Scientist: The chemical problem here is a mixed surface. The target, a rhodanese domain-containing protein from Rhizopus, offers greasy and aromatic side chains interspersed with acidic, basic and polar ones. A binder has to cover the first without stranding the second. I'm starting from an 89-residue minibinder built of helices.

Target sequence: MSSQRILSGILSRYPRATSLQKATCPNAIQPFLVSSVRGYSTKQPFKVVDFHGIQQLIKSSSNKDYVLLDVREGGEVADGYIPTAKNVPLTEFEYAWRLSDKDFKEFYGFDKPKKSDKIIAYCLKGIRSTTAAEYLSDLGYTNIENYVGSYDDYIRKL

Starting binder sequence: QPPPSFEEQLERMARGLEARFDDAGAFDEFFRANVLPRLKTQDQIEQFLLRMYERFRGLPGYRDVMRRLFRKLGYPDEALEEFLRAFDQ

Predicted complex (target, then binder):
């Protein structure tokens, strides 16, 4: 009987006291109906990149000129990703971006971006990547772009 | 590019915690910041506990360190005691 099977048997008899069930993305979305009709309906977000922009980036750029950041969970990335992408799941953002440069590289397999580095975020449908871009902007990253169509759009147009 | 394998992550976790073995504050901070977010499934928790046991057994005070790890993961002390009975030879 393997060591892990023995341990699994032990632990199944002792329920855990804590569970990490919530990945909370605290976004205070204020009702736009309270806002004036003078154009306060949305903030102008990050520069938006489309499929053709992604293709041009991949074809023409050195890998060190940008970071294409896939914020999906690792299991989603295992099934396919956009060429050159690096993965940091959005659920790990509070921990990942607080790591030292050394620890970040060890855990994620690429150099932690500098604040001025070009970062293009994407996920499956653009919702998680918008949250990721907002988080990075709040941390002081100044050159963030968002591929809103994300992996779903990429696969459809490929 | 695929992410590092969980096995590679386990080795980094083990080295980081071992380097801080005698400094409970640094150990606990490293666990919270660098270990806990990567333990997302029951299988990963089990692999982690086995790897830490293999790395720490034989070090003075390792049972207390394993107790702290079990507690941080939400297990009662009885789970640790049964683990030690099964794995301490």

Colleague: Bear in mind that no measured affinity supports any of this: the structures and the binding outcomes are all computed. Each trial is compared with the parent sequence, and its mutations are kept only if predicted binding improves.

Scientist: First trial: Leu50→Thr in helix 3 with Tyr75→Met in a loop. Is it true that this pair would leave binding to the target unaffected?

Colleague: No, predicted binding would drop. In the parent sequence, the binder's Leu50 lies against the target's Ser3, Gln4 and Leu7, and its Tyr75 covers the target's Leu11 and Arg16. The variant's pose is too uncertain to read new contacts from. Thr is smaller and more polar than Leu, and Met lacks Tyr's ring, so poorer cover is a plausible reason.

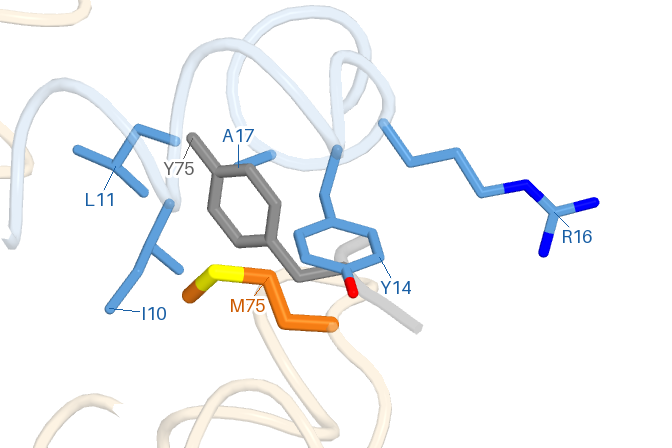
Binder mutation Tyr75→Met, with the old side chain in gray, the new one in orange and the target's Ile10, Leu11, Tyr14, Arg16 and Ala17 in blue. Here and below, any dashes link polar atoms that lie close in one sampled model; the text goes by what most predictions agree on, which may be fewer bonds.

Scientist: Next, Pro2→Tyr near the binder's start and Glu82→Asp in helix 5. Does the pair improve complementarity at the interface with the target?

Colleague: No, predicted binding is essentially unchanged. Tyr2 gains contact with the target's Tyr81 and a backbone hydrogen bond to it, but the binder's Gln1 loses its own. Asp82 keeps Glu82's salt bridge with the target's Arg13, its hydrogen bond to Tyr14 and its contact with Ile10. Asp carries the same charge as Glu, which probably explains why that end holds.

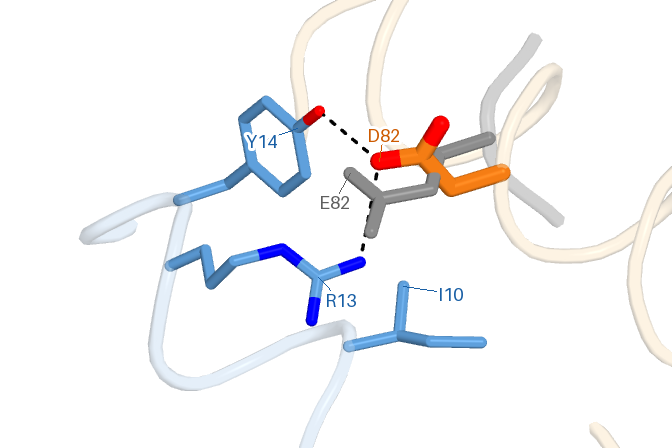
Binder mutation Glu82→Asp beside the target's Ile10, Arg13 and Tyr14.

Scientist: Consider Arg12→His in helix 1 with Glu46→Trp in helix 3. Does it raise, lower or preserve binding to the target?

Colleague: The prediction is that it lowers it. The parent's Glu46 hydrogen-bonds to the target's Gln4 and Ser8 and also touches Leu7, while Arg12 rests on the target's Glu106. The variant has no reliable pose. Trp cannot replace Glu46's carboxylate, a likely part of the loss, though His12 may contribute.

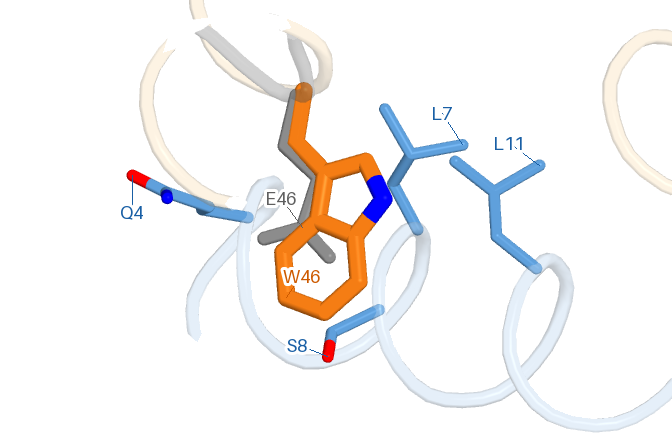
Binder mutation Glu46→Trp, laid onto the earlier design's pose, near the target's Gln4, Leu7, Ser8 and Leu11.

Scientist: My supervisor asked me to check Pro4→Gln, in the leading loop, with Leu50→Tyr. Is that version a better binder than the parent sequence?

Colleague: No, it's predicted to be a poorer one. Pro4 only grazes the target's Phe107 and Tyr108, whereas Leu50 sits firmly on Ser3, Gln4 and Leu7. The new arrangement can't be modelled with confidence. Tyr is bulkier than Leu and may not fit that spot, but the pair doesn't separate the two effects.

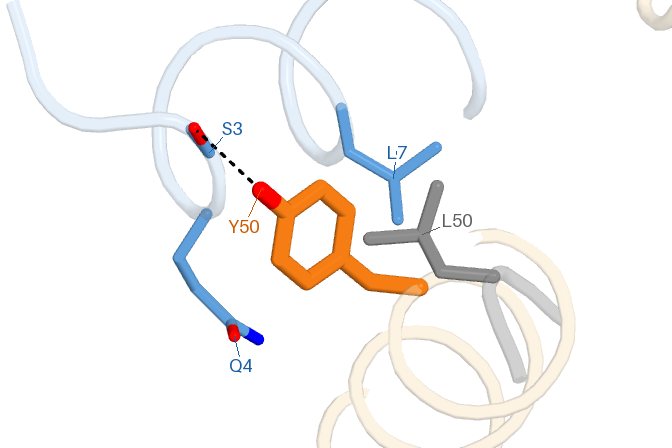
Binder mutation Leu50→Tyr near the target's Ser3, Gln4 and Leu7.

Scientist: Does binding survive Asp43→Leu plus Leu50→Ile, both in helix 3?

Colleague: No, it weakens in the prediction. Asp43 hydrogen-bonds to the target's Gln4, and Leu43 has no polar group to do so. Ile50 is as greasy as Leu50 but branched differently, so shape may matter there too. With the pose unclear, the blame can't be divided.

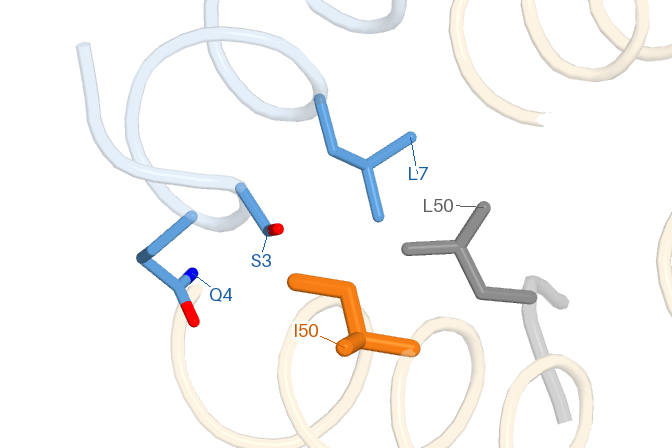
Binder mutation Leu50→Ile near the target's Ser3, Gln4 and Leu7.

Scientist: Is it true that Leu50→Asp, with Phe87→Leu in helix 5, would leave binding unaffected?

Colleague: No, predicted binding would drop. Phe87 lies against the target's Ser3 and Ile6, close to where Leu50 meets Leu7. Asp50 would put a charge beside that greasy residue, and Leu87 gives up an aromatic ring. Either could hurt, and the uncertain pose doesn't say which does.

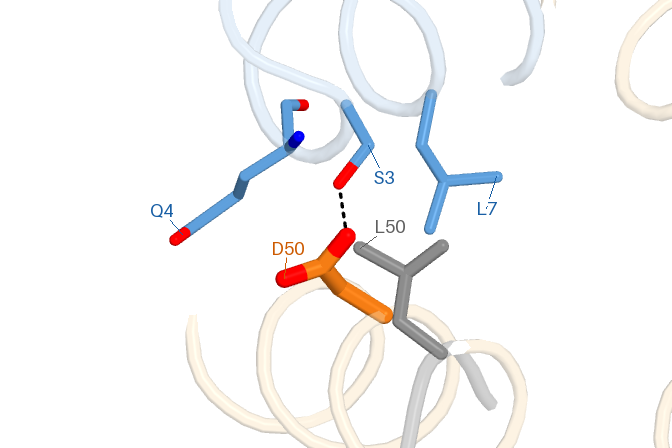
Binder mutation Leu50→Asp near the target's Ser3, Gln4 and Leu7.

Scientist: Now Ile45→Lys in helix 3 and Tyr75→Ile. Does this improve complementarity with the target?

Colleague: No, predicted binding worsens. Ile45 makes only slight contact with the target's Arg16, while Tyr75 covers both Arg16 and Leu11. Ile75, like Met75 before it, is greasy but not aromatic, so the missing ring is a reasonable suspect. Lys45 also brings a positive charge near Arg16, and no dependable pose settles the matter.

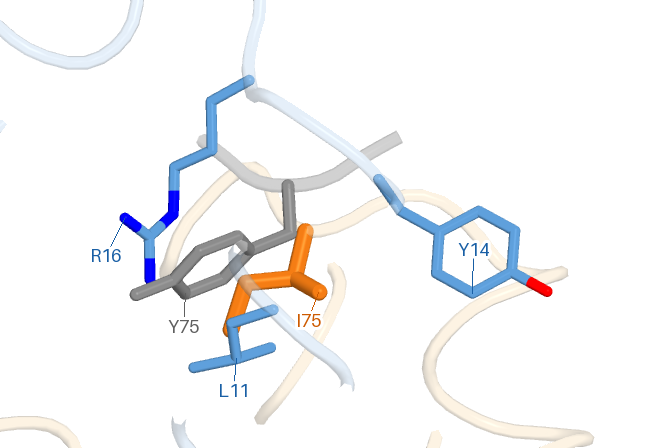
Binder mutation Tyr75→Ile near the target's Leu11, Tyr14 and Arg16.

Scientist: Consider Glu46→Ile with Tyr75→Glu. Does it raise, lower or preserve binding?

Colleague: It lowers it, by prediction. Ile46 cannot make Glu46's hydrogen bonds to the target's Gln4 and Ser8. Glu75 could in principle attract Arg16, but it lacks the ring that covers Leu11. Those losses fit the result, although the model offers no trustworthy new contacts.

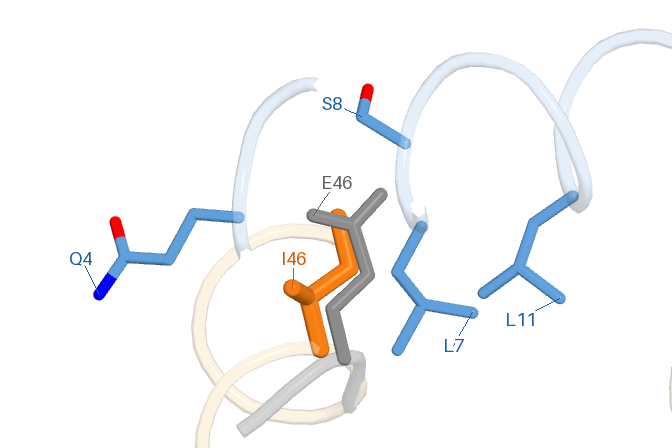
Binder mutation Glu46→Ile near the target's Gln4, Leu7, Ser8 and Leu11.

Scientist: Another one to check for my supervisor: Lys40→His in a loop and Leu73→Gln in helix 4. Is this the better binder?

Colleague: No, the two are predicted to be on par. Lys40's salt bridges to the target's Glu73 and Glu92 disappear, and His40 finds no lasting partner. Residue 73 keeps its hydrogen bond to the target's Arg16, which comes from the binder's backbone and so doesn't depend directly on the side chain. The contacts don't show why losing the salt bridges costs so little.

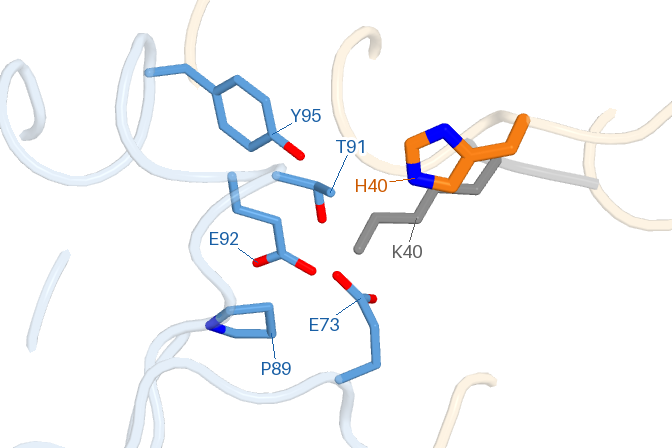
Binder mutation Lys40→His near the target's Glu73, Pro89, Thr91, Glu92 and Tyr95.

Scientist: Does binding survive Pro2→Phe and Gln47→Arg, the latter in helix 3?

Colleague: Yes, intact, according to the prediction. Phe2 spreads over the target's Tyr81, Ala85, Lys86 and Asn87, and Arg47 meets Gln4 more fully than Gln47 did. Gln1's backbone hydrogen bond to Tyr81 is lost, which may offset some of the gain. Added contact alone doesn't guarantee a better prediction.

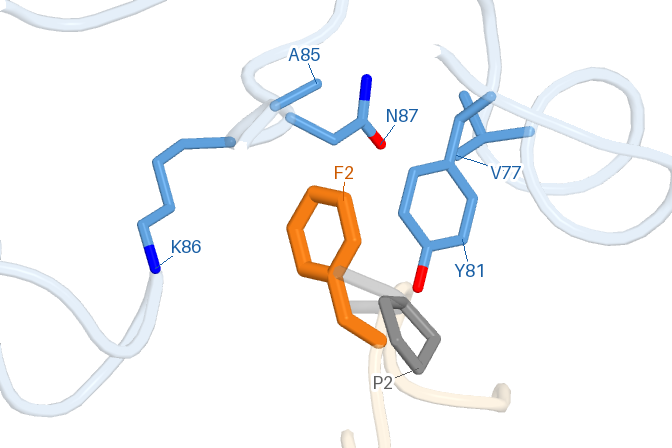
Binder mutation Pro2→Phe near the target's Val77, Tyr81, Ala85, Lys86 and Asn87.

Scientist: Is it true that Gln9→Leu and Gly16→Leu, both in helix 1, would leave binding unaffected?

Colleague: No, predicted binding would rise. Neither original residue has a steady target contact. Leu9 now reaches the target's Phe107, and Leu16 lies against Asp103, Glu106 and Phe107. New greasy cover over Phe107 is the likely reason, though the two mutations aren't separated. Both carry forward into the parent sequence.

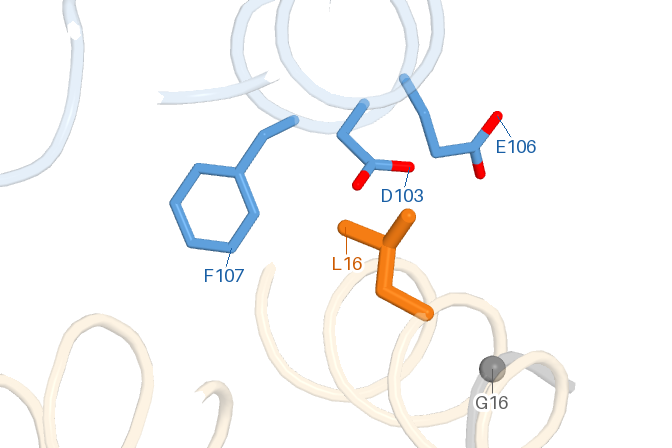
Binder mutation Gly16→Leu near the target's Asp103, Glu106 and Phe107.

Scientist: From that new parent, does Pro3→Gly in the leading loop with Glu46→Tyr improve complementarity?

Colleague: No, predicted binding worsens by a large margin. Pro3 touches the target's Gly74, Val77 and Ala78, and Gly3 has no side chain to do the same. Tyr46, like Trp and Ile, lacks the carboxylate that serves Gln4 and Ser8. Either loss could matter, and the pose is unresolved.

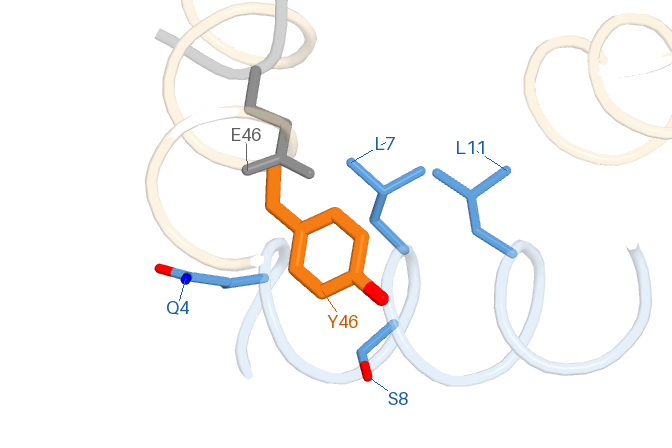
Binder mutation Glu46→Tyr near the target's Gln4, Leu7, Ser8 and Leu11.

Scientist: Consider Leu50→His with Leu73→Tyr. Does it raise, lower or preserve binding?

Colleague: It lowers it, and the predicted drop is large. His50 is more polar than the Leu that lies on the target's Leu7, a plausible cause. Tyr73 may add to it, since it is bulkier than Leu, but no clear pose shows whether the backbone bond to Arg16 persists.

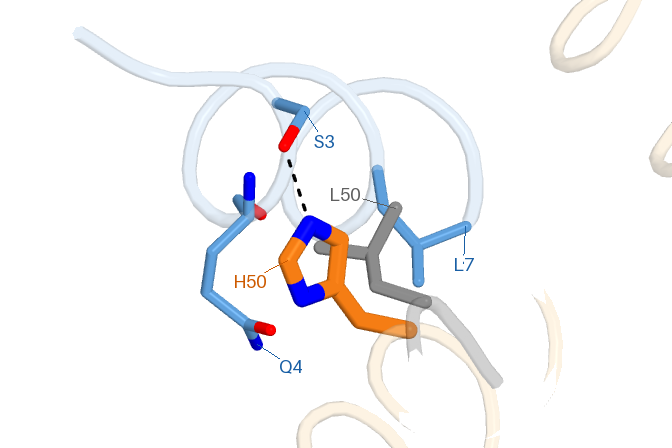
Binder mutation Leu50→His near the target's Ser3, Gln4 and Leu7.

Scientist: For my supervisor again: is the version with Arg12→Lys and the loop mutation Gly74→Val a better binder than the parent sequence?

Colleague: No, it's predicted to be poorer. In this parent, Arg12's side chain hydrogen-bonds to the backbone of the target's Phe107. Lys12 still touches Phe107 but loses that bond. Val74 loses the backbone-to-backbone hydrogen bond with Ala17, gaining only faint contact with Arg16 and Ala23. Two lost hydrogen bonds fit the decline, even with Pro2 now touching Tyr81.

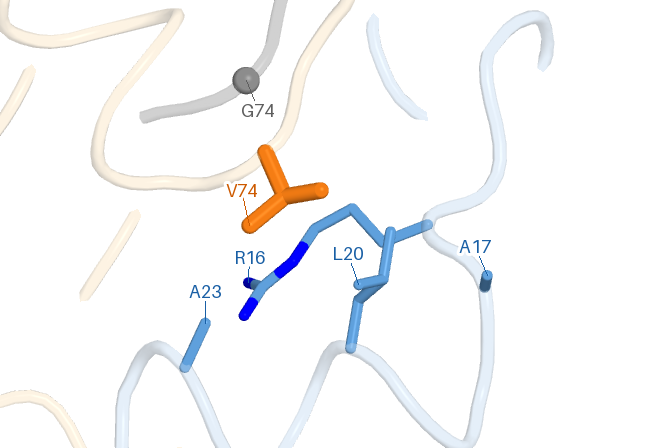
Binder mutation Gly74→Val near the target's Arg16, Ala17, Leu20 and Ala23.

Scientist: Does binding survive Ile45→Trp and Ala79→Trp, in helices 3 and 5?

Colleague: No, it weakens greatly in the prediction. Ala79 nestles against the target's Tyr14, and Ile45 lightly brushes Arg16. Trp is far larger than either original, so crowding is a fair inference, but there is no firm pose to confirm it.

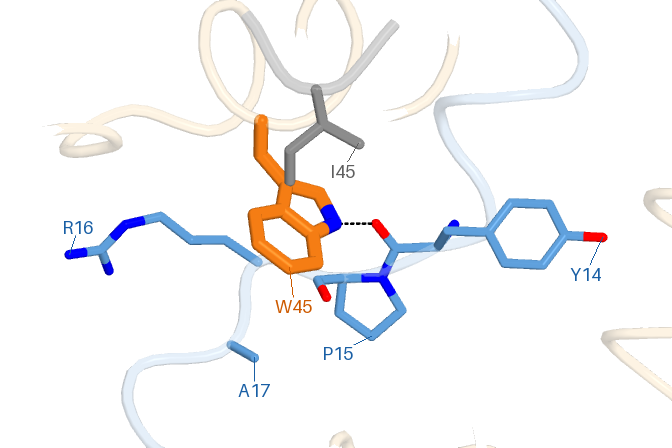
Binder mutation Ile45→Trp near the target's Tyr14, Pro15, Arg16 and Ala17.

Scientist: Is it true that Asn34→Leu in helix 2 and Glu54→Asp in helix 3 would leave binding unaffected?

Colleague: No, predicted binding would rise, and by a lot. Asn34 has only weak contact with the target's Tyr95, Leu99 and Phe107. Leu34 settles against Glu92, Tyr95 and Phe107, while the binder's Glu29 and Phe30 also come to touch Tyr95. Residue 54 has no steady target contact before or after, so greasy cover from Leu34 is the likelier reason. Both mutations join the parent sequence.

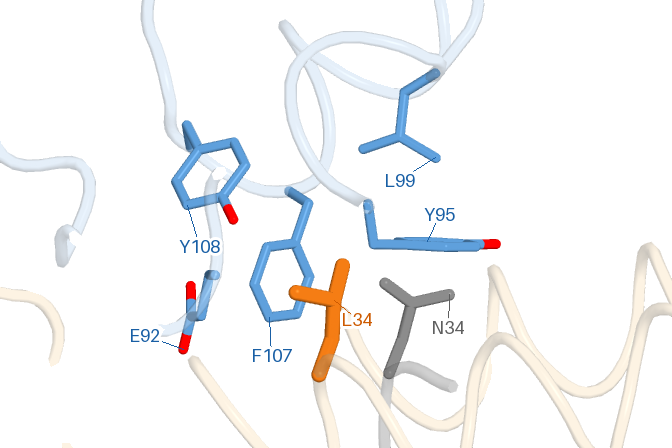
Binder mutation Asn34→Leu near the target's Glu92, Tyr95, Leu99, Phe107 and Tyr108.

Scientist: From there, does Leu9→Gln with Leu34→Arg improve complementarity?

Colleague: No, predicted binding worsens sharply. Arg34 hydrogen-bonds to the backbone of the target's Tyr95 and touches Leu99, but gives up Leu34's contact with Glu92 and Phe107. Gln1 also loses its backbone bond to Ala85. Replacing a greasy side chain with a charged one is a plausible cause. Residue 9 has no steady contact in either version, but its share isn't isolated.

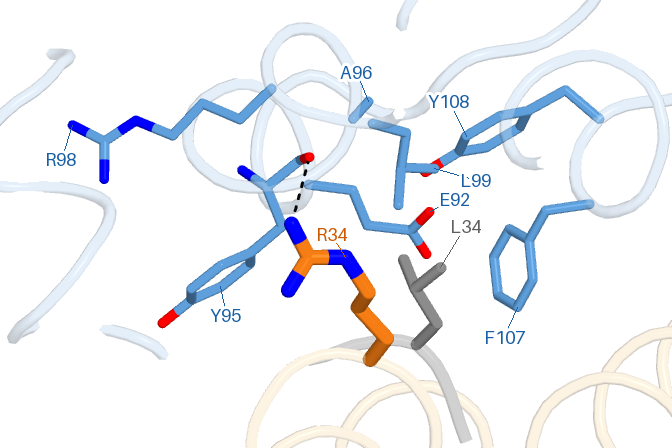
Binder mutation Leu34→Arg near the target's Glu92, Tyr95, Ala96, Arg98, Leu99, Phe107 and Tyr108.

Scientist: So which sequence stands as the overall best?

Colleague: The parent of that last trial, carrying Leu9, Leu16, Leu34 and Asp54. It is predicted to bind far better than the starting design.

Final binder sequence: QPPPSFEELLERMARLLEARFDDAGAFDEFFRALVLPRLKTQDQIEQFLLRMYDRFRGLPGYRDVMRRLFRKLGYPDEALEEFLRAFDQ

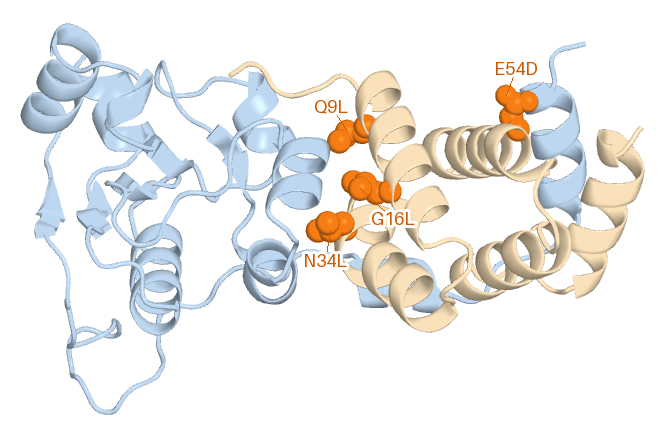
The whole final complex, with the target in pale blue, the binder in pale orange and the side chains that differ from the start as orange spheres.

Scientist: What does this target want from a binder, then?

Colleague: The predictions favor greasy side chains at binder positions 16 and 34, covering the target's Phe107 and, from 34, Tyr95. Arg at 34 is best avoided. Keep Leu50 against Leu7: Thr, Tyr, Ile, Asp and His all came with weaker predicted binding, though always alongside another mutation. With the same caution, keep an acid at 46 for Gln4 and Ser8, and an aromatic at 75 over Leu11 and Arg16. Arg12 and Gly74 also look worth holding for their hydrogen bonds, and bulky Trp at 45 and 79 is a poor bet as a pair. There is more freedom at position 2, which accepts Tyr or Phe, and at 82, where Asp preserves the acid facing Arg13. His40 and Gln73 are tolerated together. So the advice is to cover the greasy patches, keep the polar partners satisfied, and not count on extra contact alone.